User: The target is a bacterial luciferase domain-containing protein.

Target sequence: MDTPSVNRIAETVSAWPGIQTDRLPSNGTDFLLGRREIGHVHGNDSVDIPFPRRVRDELVAAGRAQPHHWLVQSGWVTIPLCTATDVERAIELLKLSYELAVN

Starting nanobody, numbered sequentially along the chain: QVQLQESGGGLVQAGGSLRLSCAASGYTVSSINMGWYRQAPGKEREFVAAILSDGDTLYADSVKGRFTISRDNAKNTVYLQMNSLKPEDTAVYYCAAIFLKEGDKVYWGQGTQVTVSS

Predicted structure:
């Protein structure tokens, strides 16, 4: 995905109350709420988001996200960023992770 | 530099047990996600088990109830106890250190052969 579209993810998420951002290697961005990770972006390529296992299973079964490549049995999901629709879905699922963290 | 050294592989009869070890250097095993993966001839490398930095453990369905992952922080070592071994468990077993925030960087050991005879 192009850089402006990926930057929109960080611009959107960083505006949420309490979000801190950290720079990661390989042009990555980490989104934190206190000590809890909300999710992170790998360059322009993908977003990884941690969920409770049951939520992860529902998202994967619905085709909303993929299992994490290496931790395939974990609560982590991956959203490849291939289209503008993927960027919108990444923001939506980051919002879900955020809402679970604030509640 | 992250380095992983597996040991404990070998030849064992079906129904037997083995314990694999993965000694780590260059980082602390309790601070990251550690895993075991295996690769049979002609197949893709597949997930077996992981112990996450928070202590949670994960298992592939094919090994649940038979394999146990653990870590010994004093020895900076991760273990895979393999019980009730079957011929389909035959593979090269690889220890992995998984750094999620470094672009999903995975450091691999050299592998240790496990062969289960019928």
């Amino acid at each position: 995905m192009d850089t402006p579209s990926v930057n929109r993810i960080a611009e959107t998420v960083s505006a949420w109350p309490g979000i801190q951002t950290d720079r990661l290697p390989s042009n990555g961005t980490d989104f934190l709420l206190g000590r809890r990770e909300i999710g992170h972006v790998h360059g322009n390529d993908s977003v990884d988001i941690p969920f409770p296992r049951r939520v992860r299973d529902e998202l994967v079964a619905a085709g909303r996200a993929q299992p994490h490549h290496w931790l395939v049995q974990s609560g982590w999901v991956t959203i490849p960023l291939c289209t503008a629709t993927d960027v919108e879905r990444a923001i939506e699922l980051l919002k879900l992770s955020y809402e679970l963290a604030v509640n | 530099q992250v380095q992983l050294q597996e040991s404990g592989g070998g030849l064992v009869q079906a129904g037997g047990s083995l314990r694999l070890s993965c000694a780590a250097s260059g980082y602390t095993v309790s601070s990251i996600n550690m895993g075991w993966y295996r690769q049979a001839p002609g197949k893709e490398r597949e997930f077996v088990a992981a112990i996450l930095s928070d202590g949670d453990t994960l298992y592939a369905d094919s090994v649940k109830g038979r394999f146990t992952i653990s870590r010994d922080n004093a020895k900076n070592t991760v273990y895979l106890q393999m019980n009730s071994l079957k011929p389909e468990d035959t593979a090269v077993y690889y220890c992995a250190a998984i750094f999620l925030k470094e672009g999903d960087k995975v450091y691999w050991g050299q592998g240790t052969q496990v062969t289960v005879s019928s």

Model: All structures and binding outcomes here are computed predictions, not laboratory measurements.

User: The first trial swaps binder Leu58 to Asn in CDR2, where leucine rests against target Gln73 and Ser74. What does that do to affinity?

Model: It raises predicted affinity greatly, so this becomes the parent. Asn58 keeps the same neighbours, and its amide probably suits those polar loop residues better than a greasy side chain does.

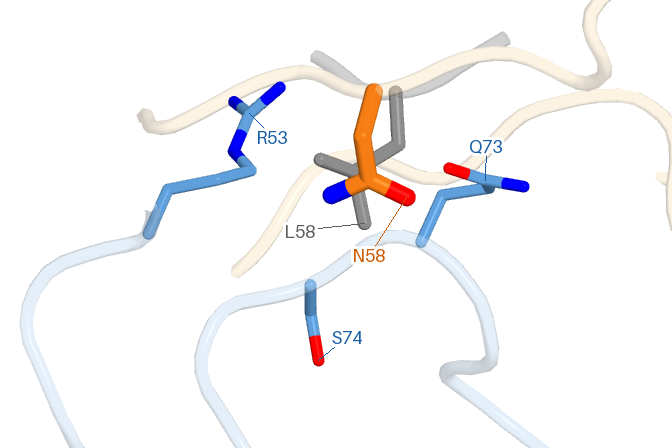
Leu58 to Asn near target Gln73 and Ser74, with the old side chain gray, the new one orange and target residues blue. These views use one predicted model apiece and draw its polar contacts as dashes; the discussion ignores those that don't recur across predictions.

User: In CDR3, Leu100 nestles against target His68, Leu71 and Trp76, its backbone hydrogen-bonding to His40. Does Leu100 to Phe weaken binding?

Model: Yes, predicted binding is far weaker. The ring keeps leucine's side-chain contacts and presses on His40, but the backbone bond disappears. It may be too bulky here.

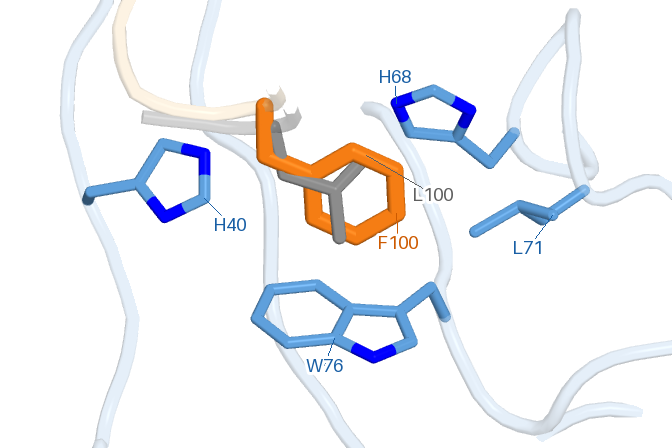
Leu100 to Phe among target His40, His68, Leu71 and Trp76.

User: Binder Asp104 hydrogen-bonds to target His68 but lies near the similarly charged Asp48. How does Asp104 to Leu alter the interaction?

Model: The modelled interaction is greatly diminished. Leucine touches target Trp70, but the His68 bond is lost, as is binder Leu100's bond to His40. Those polar links apparently outweigh any relief from repulsion.

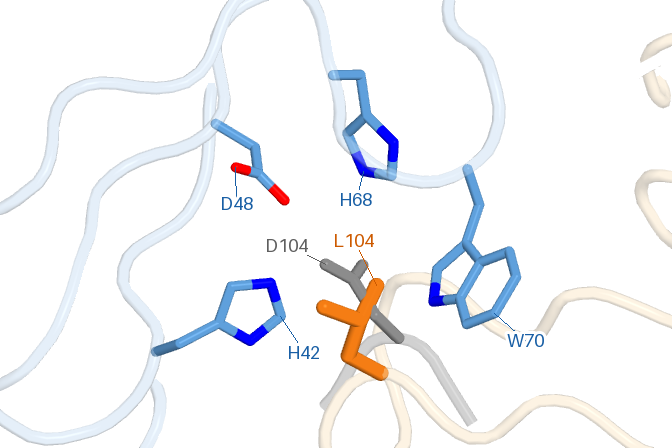
Asp104 to Leu near target Asp48, His68 and Trp70.

User: Categorise Asn58 to Gly with Val106 to Phe. Asn58 meets target Gln73 and Ser74, and Val106 leans on Trp70.

Model: Strongly affinity-reducing, by prediction. The binder has no reliable placement, so contacts cannot show which swap is responsible.

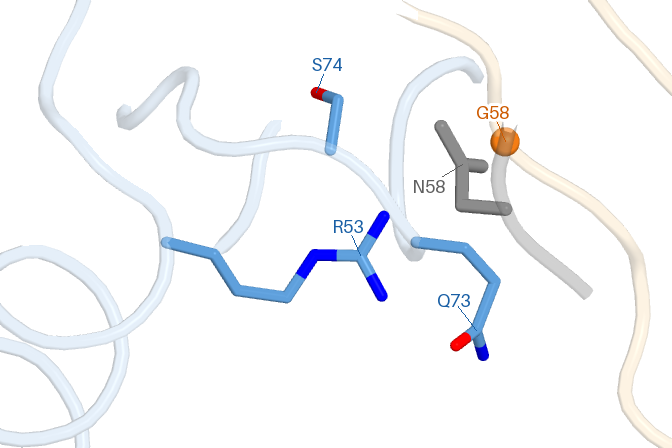
Asn58 to Gly near target Arg53, Gln73 and Ser74.

User: Do Asn58 to Trp, Leu100 to Gly and Gly103 to Ser compromise binding? Asn58 adjoins target Gln73 and Ser74, Leu100 occupies the Leu71 and Trp76 pocket, and Gly103 grazes His42.

Model: Yes, predicted binding falls steeply, and the docking is uncertain. Emptying the pocket or adding bulk at 58 could contribute, but neither is isolated.

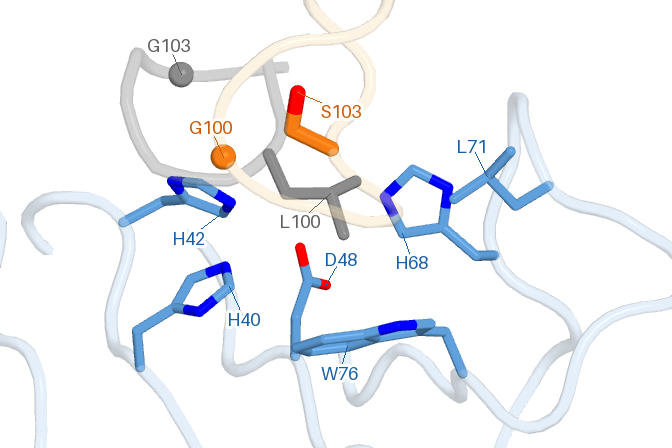
Leu100 to Gly and Gly103 to Ser, overlaid on the parent's pose near target His42, Leu71 and Trp76.

User: Tell me plainly whether Leu52 to Ile, Leu100 to Arg and Asp104 to Gly help or harm. Both leucines touch target Leu71, and Asp104 bonds to His68.

Model: They harm predicted binding badly, leaving no dependable pose. Glycine cannot supply aspartate's side-chain bond, and arginine may fit the pocket poorly.

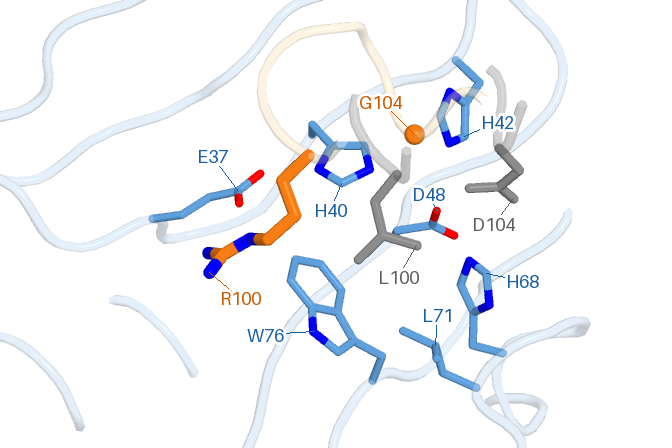
Leu100 to Arg and Asp104 to Gly, overlaid on the parent's pose near target His68, Leu71 and Trp76.

User: What do Ala50 to Leu, Leu52 to Arg and Ile98 to Val do to affinity? Ala50 brushes target Leu71, Leu52 rests on it, and Ile98 contacts Trp70.

Model: They lower predicted affinity sharply, and no convincing complex emerges. Extra bulk and charge beside the hydrophobic Leu71 are possible causes.

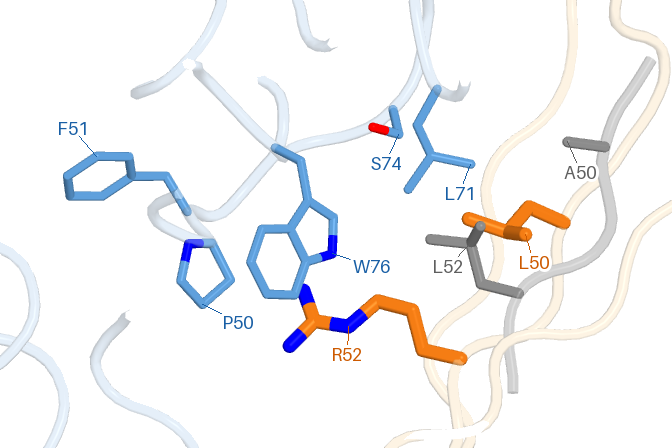
Leu52 to Arg and Ala50 to Leu near target Leu71, Ser74 and Trp76.

User: Is the binder weaker with Leu52 to Pro, Tyr59 to Arg and Val106 to Ser? The old residues touch target Leu71, Gln73 (lightly) and Trp70, respectively.

Model: Yes, much weaker in the prediction, with its position unresolved. Proline could distort CDR2, while serine offers Trp70 little nonpolar surface.

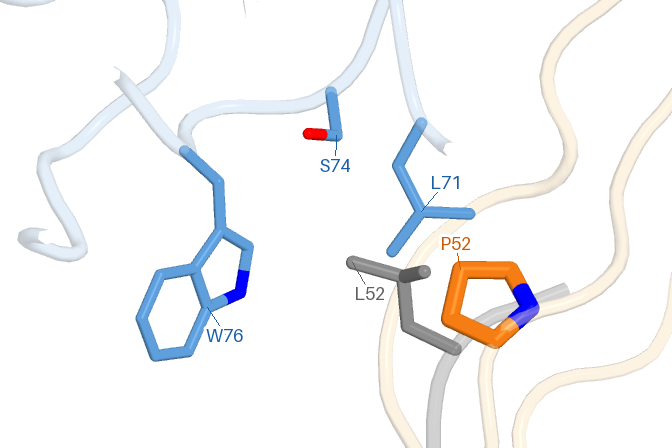
Leu52 to Pro near target Leu71, Ser74 and Trp76.

User: Binder Asn33, in CDR1, and Leu52 both contact target Leu71, while Tyr59 skims Gln73. How do Asn33 to Leu, Leu52 to Arg and Tyr59 to Asp alter the interaction?

Model: The computed interaction is severely diminished, without a trustworthy pose. Arg52 again accompanies a loss, though its own share is unknown.

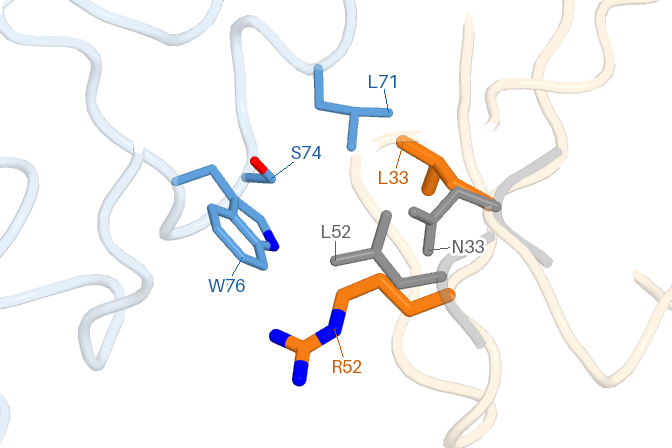
Leu52 to Arg and Asn33 to Leu, overlaid on the parent's pose near target Leu71 and Trp76.

User: Categorise Tyr59 to Phe, Glu102 to Gln and Gly103 to Gln. The originals only graze target Gln73, Pro25 and His42, respectively.

Model: Affinity-enhancing in the prediction, and all three enter the parent. Phe59 still skims Gln73, Gln102 has no steady partner, and Gln103 reaches target Ser26. That contact may help, as may shedding a negative charge near an acidic surface, but the credit cannot be divided.

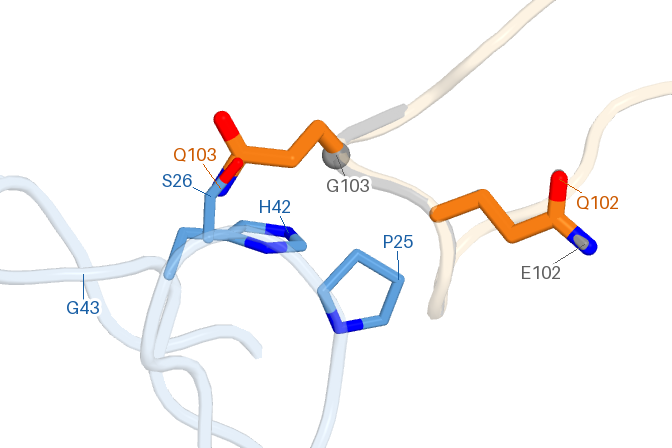
Gly103 to Gln and Glu102 to Gln near target Pro25, Ser26 and His42.

User: Do Asn58 to Thr, Leu100 to Thr and Asp104 to Asn compromise this parent? Asn58 meets target Gln73 and Ser74, and Asp104 bonds to His68. Leu100 fills its pocket, with backbone bonds now to His40 and His42.

Model: Yes, predicted binding drops. Thr58 keeps its neighbours and Asn104 bonds to Asp48 and His68, but Thr100 retains only the backbone bond to His40. Threonine may be too short for the pocket.

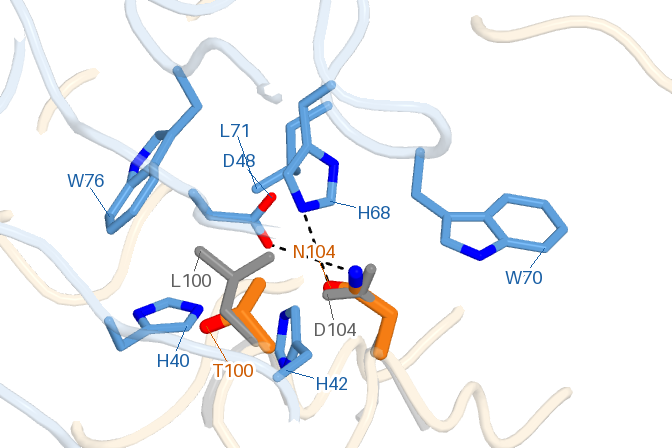
Leu100 to Thr and Asp104 to Asn near target Asp48, His68, Leu71 and Trp76.

User: Binder Lys101 lies along target Leu24 and forms salt bridges with Asp30 and Glu37. Does Lys101 to Met help or harm?

Model: It harms predicted binding greatly. Methionine touches those residues and His40 but cannot form salt bridges, and binder Leu52 loses contact with target Ser74. The positive charge appears to be what matters.

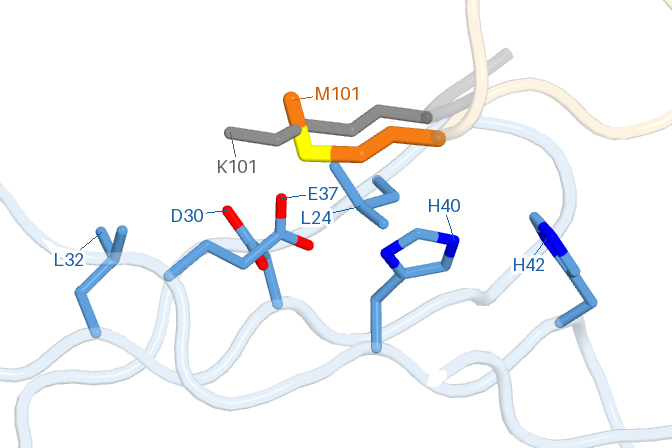
Lys101 to Met among target Leu24, Asp30, Glu37 and His40.

User: What does Asn33 to Arg do to affinity, given that asparagine sits against target Leu71?

Model: It lowers predicted affinity steeply, and the binder finds no well-defined placement. A long, charged side chain probably cannot fit beside Leu71.

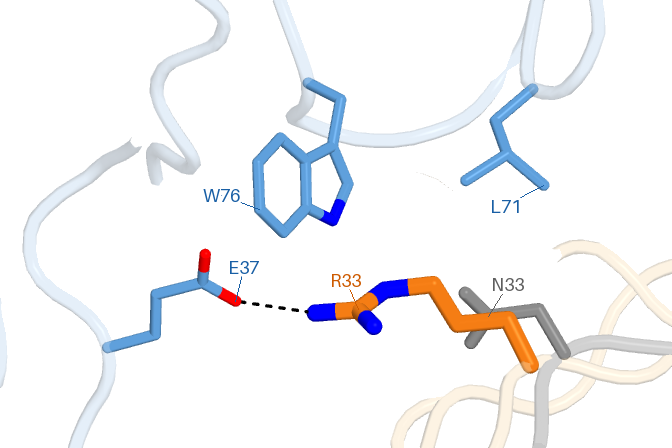
Asn33 to Arg near target Glu37, Leu71 and Trp76.

User: Do Leu52 to His, Phe59 to Leu and Leu100 to Thr weaken binding? Leu52 touches target Leu71 and Ser74, Phe59 brushes Gln73, and Leu100 meets His68, Leu71 and Trp76.

Model: Yes, predicted binding is far weaker. His52 loses Ser74, Leu59 still brushes Gln73, and Thr100 keeps only its backbone bonds. New hydrogen bonds from binder Asn58 and Asp61 to Gln73 seemingly cannot offset the lost packing.

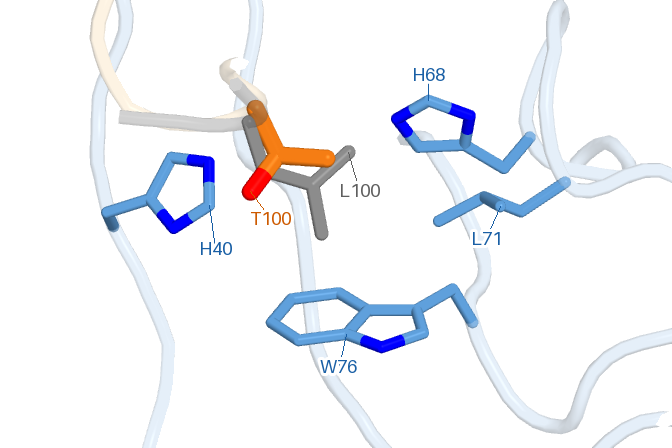
Leu100 to Thr among target His40, His68, Leu71 and Trp76.

User: How do Leu100 to Ile, Asp104 to Ala and Val106 to Leu alter the interaction? They replace the pocket leucine, the partner of target His68 and a contact with Trp70.

Model: The predicted interaction is greatly diminished. Ile100 preserves leucine's contacts and Leu106 still meets Trp70, while binder Ile98 and Gln102 gain contacts with target Leu71 and Pro25. Ala104 has no steady partner, making the missing His68 bond a likely contributor.

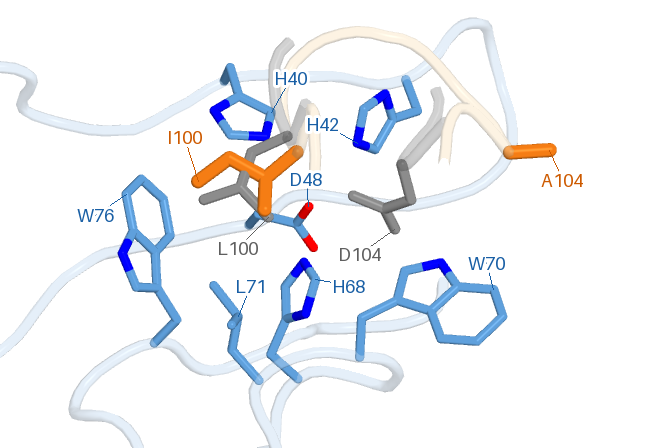
Leu100 to Ile and Asp104 to Ala near target His40, His68, Leu71 and Trp76.

User: Categorise Thr57 to Ile with Leu100 to Gln. Thr57 has no steady target contact, while Leu100 touches target His68, Leu71 and Trp76 and bonds to His40 and His42.

Model: Affinity-enhancing, as modelled, so both swaps carry forward. Ile57 stays clear of the target, Gln100 keeps only Leu71 and Trp76, and binder Leu52 loses Leu71. The contacts do not explain the gain, and neither swap is isolated.

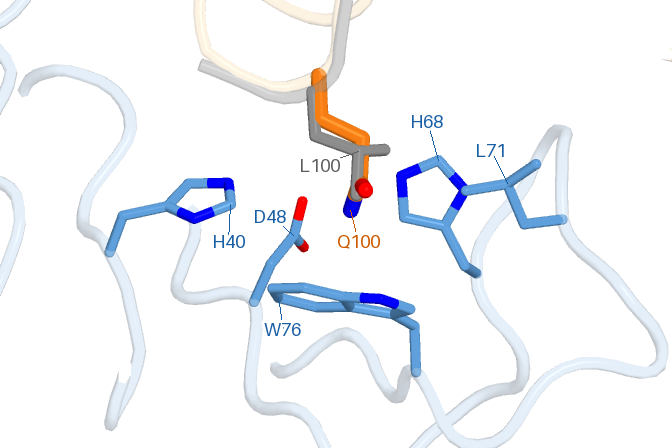
Leu100 to Gln among target His40, His68, Leu71 and Trp76.

User: With Gln100 resting on target Leu71 and Trp76, does Gln100 to Pro compromise binding?

Model: Yes, severely, according to the prediction. Proline makes a backbone bond to target His42 but abandons both side-chain contacts. It probably lacks the reach, and may also constrain the loop.

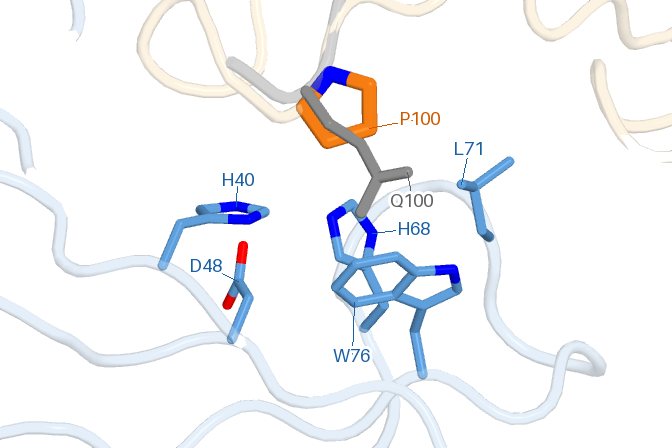
Gln100 to Pro near target His40, Leu71 and Trp76.

User: Asp104 bonds to target His68 beside Asp48, and Val106 leans on Trp70. Do Asp104 to Asn and Val106 to Thr help or harm?

Model: They harm predicted binding. Asn104 bonds to Asp48 and His68, and Thr106 to Trp70, so added hydrogen bonds do not guarantee a gain. Aspartate's charge or valine's nonpolar contact may be worth more.

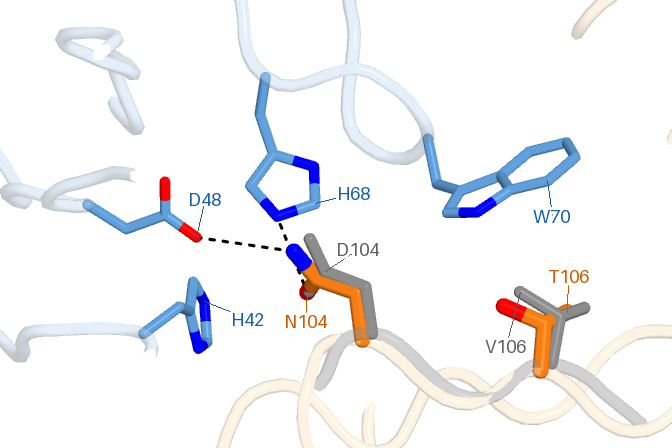
Asp104 to Asn and Val106 to Thr near target Asp48, His68 and Trp70.

User: Which design comes out best, and what does this target want?

Model: The best carries Thr57 to Ile, Leu58 to Asn, Tyr59 to Phe, Leu100 to Gln, Glu102 to Gln and Gly103 to Gln. It is predicted to bind far better than the start, with a confidently modelled interface.

Final sequence: QVQLQESGGGLVQAGGSLRLSCAASGYTVSSINMGWYRQAPGKEREFVAAILSDGDINFADSVKGRFTISRDNAKNTVYLQMNSLKPEDTAVYYCAAIFQKQQDKVYWGQGTQVTVSS

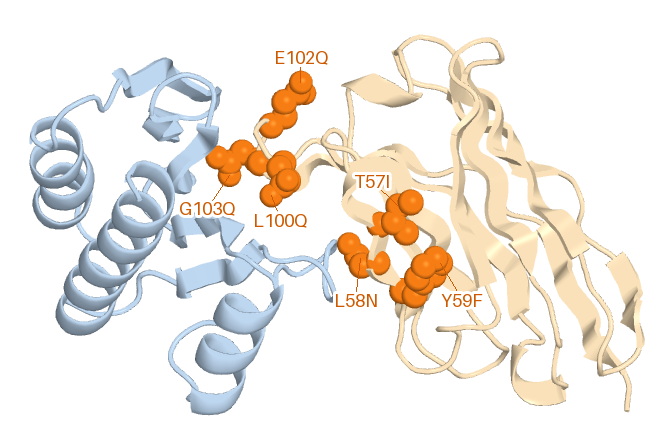
The whole final complex, with the target pale blue, the binder pale orange and changed side chains as orange spheres.

The predictions favor a binder that wraps the target loop from Trp70 to Ser74. Binder Tyr37, Ile98, Val106 and Trp108 surround Trp70 with aromatic and nonpolar side chains, and Tyr37 also bonds to its backbone. Binder Phe47 covers Val72 and Gln73, compact Asn33 meets Leu71, and polar Asn58 suits Gln73 and Ser74.

In CDR3, they favor a medium-length, flexible side chain at 100, glutamine or leucine, reaching target Leu71 and Trp76. They also favor a positive charge at 101 for target Asp30 and Glu37, and aspartate at 104 for His68, despite nearby Asp48. Gln103 adds contact with target Ser26 and His42.

The clearest things to avoid, each predicted to be costly alone, are arginine at 33, phenylalanine or proline at 100, methionine at 101 and leucine at 104. Replacing Leu52 or Val106 also fares poorly, though that evidence comes only from combined swaps.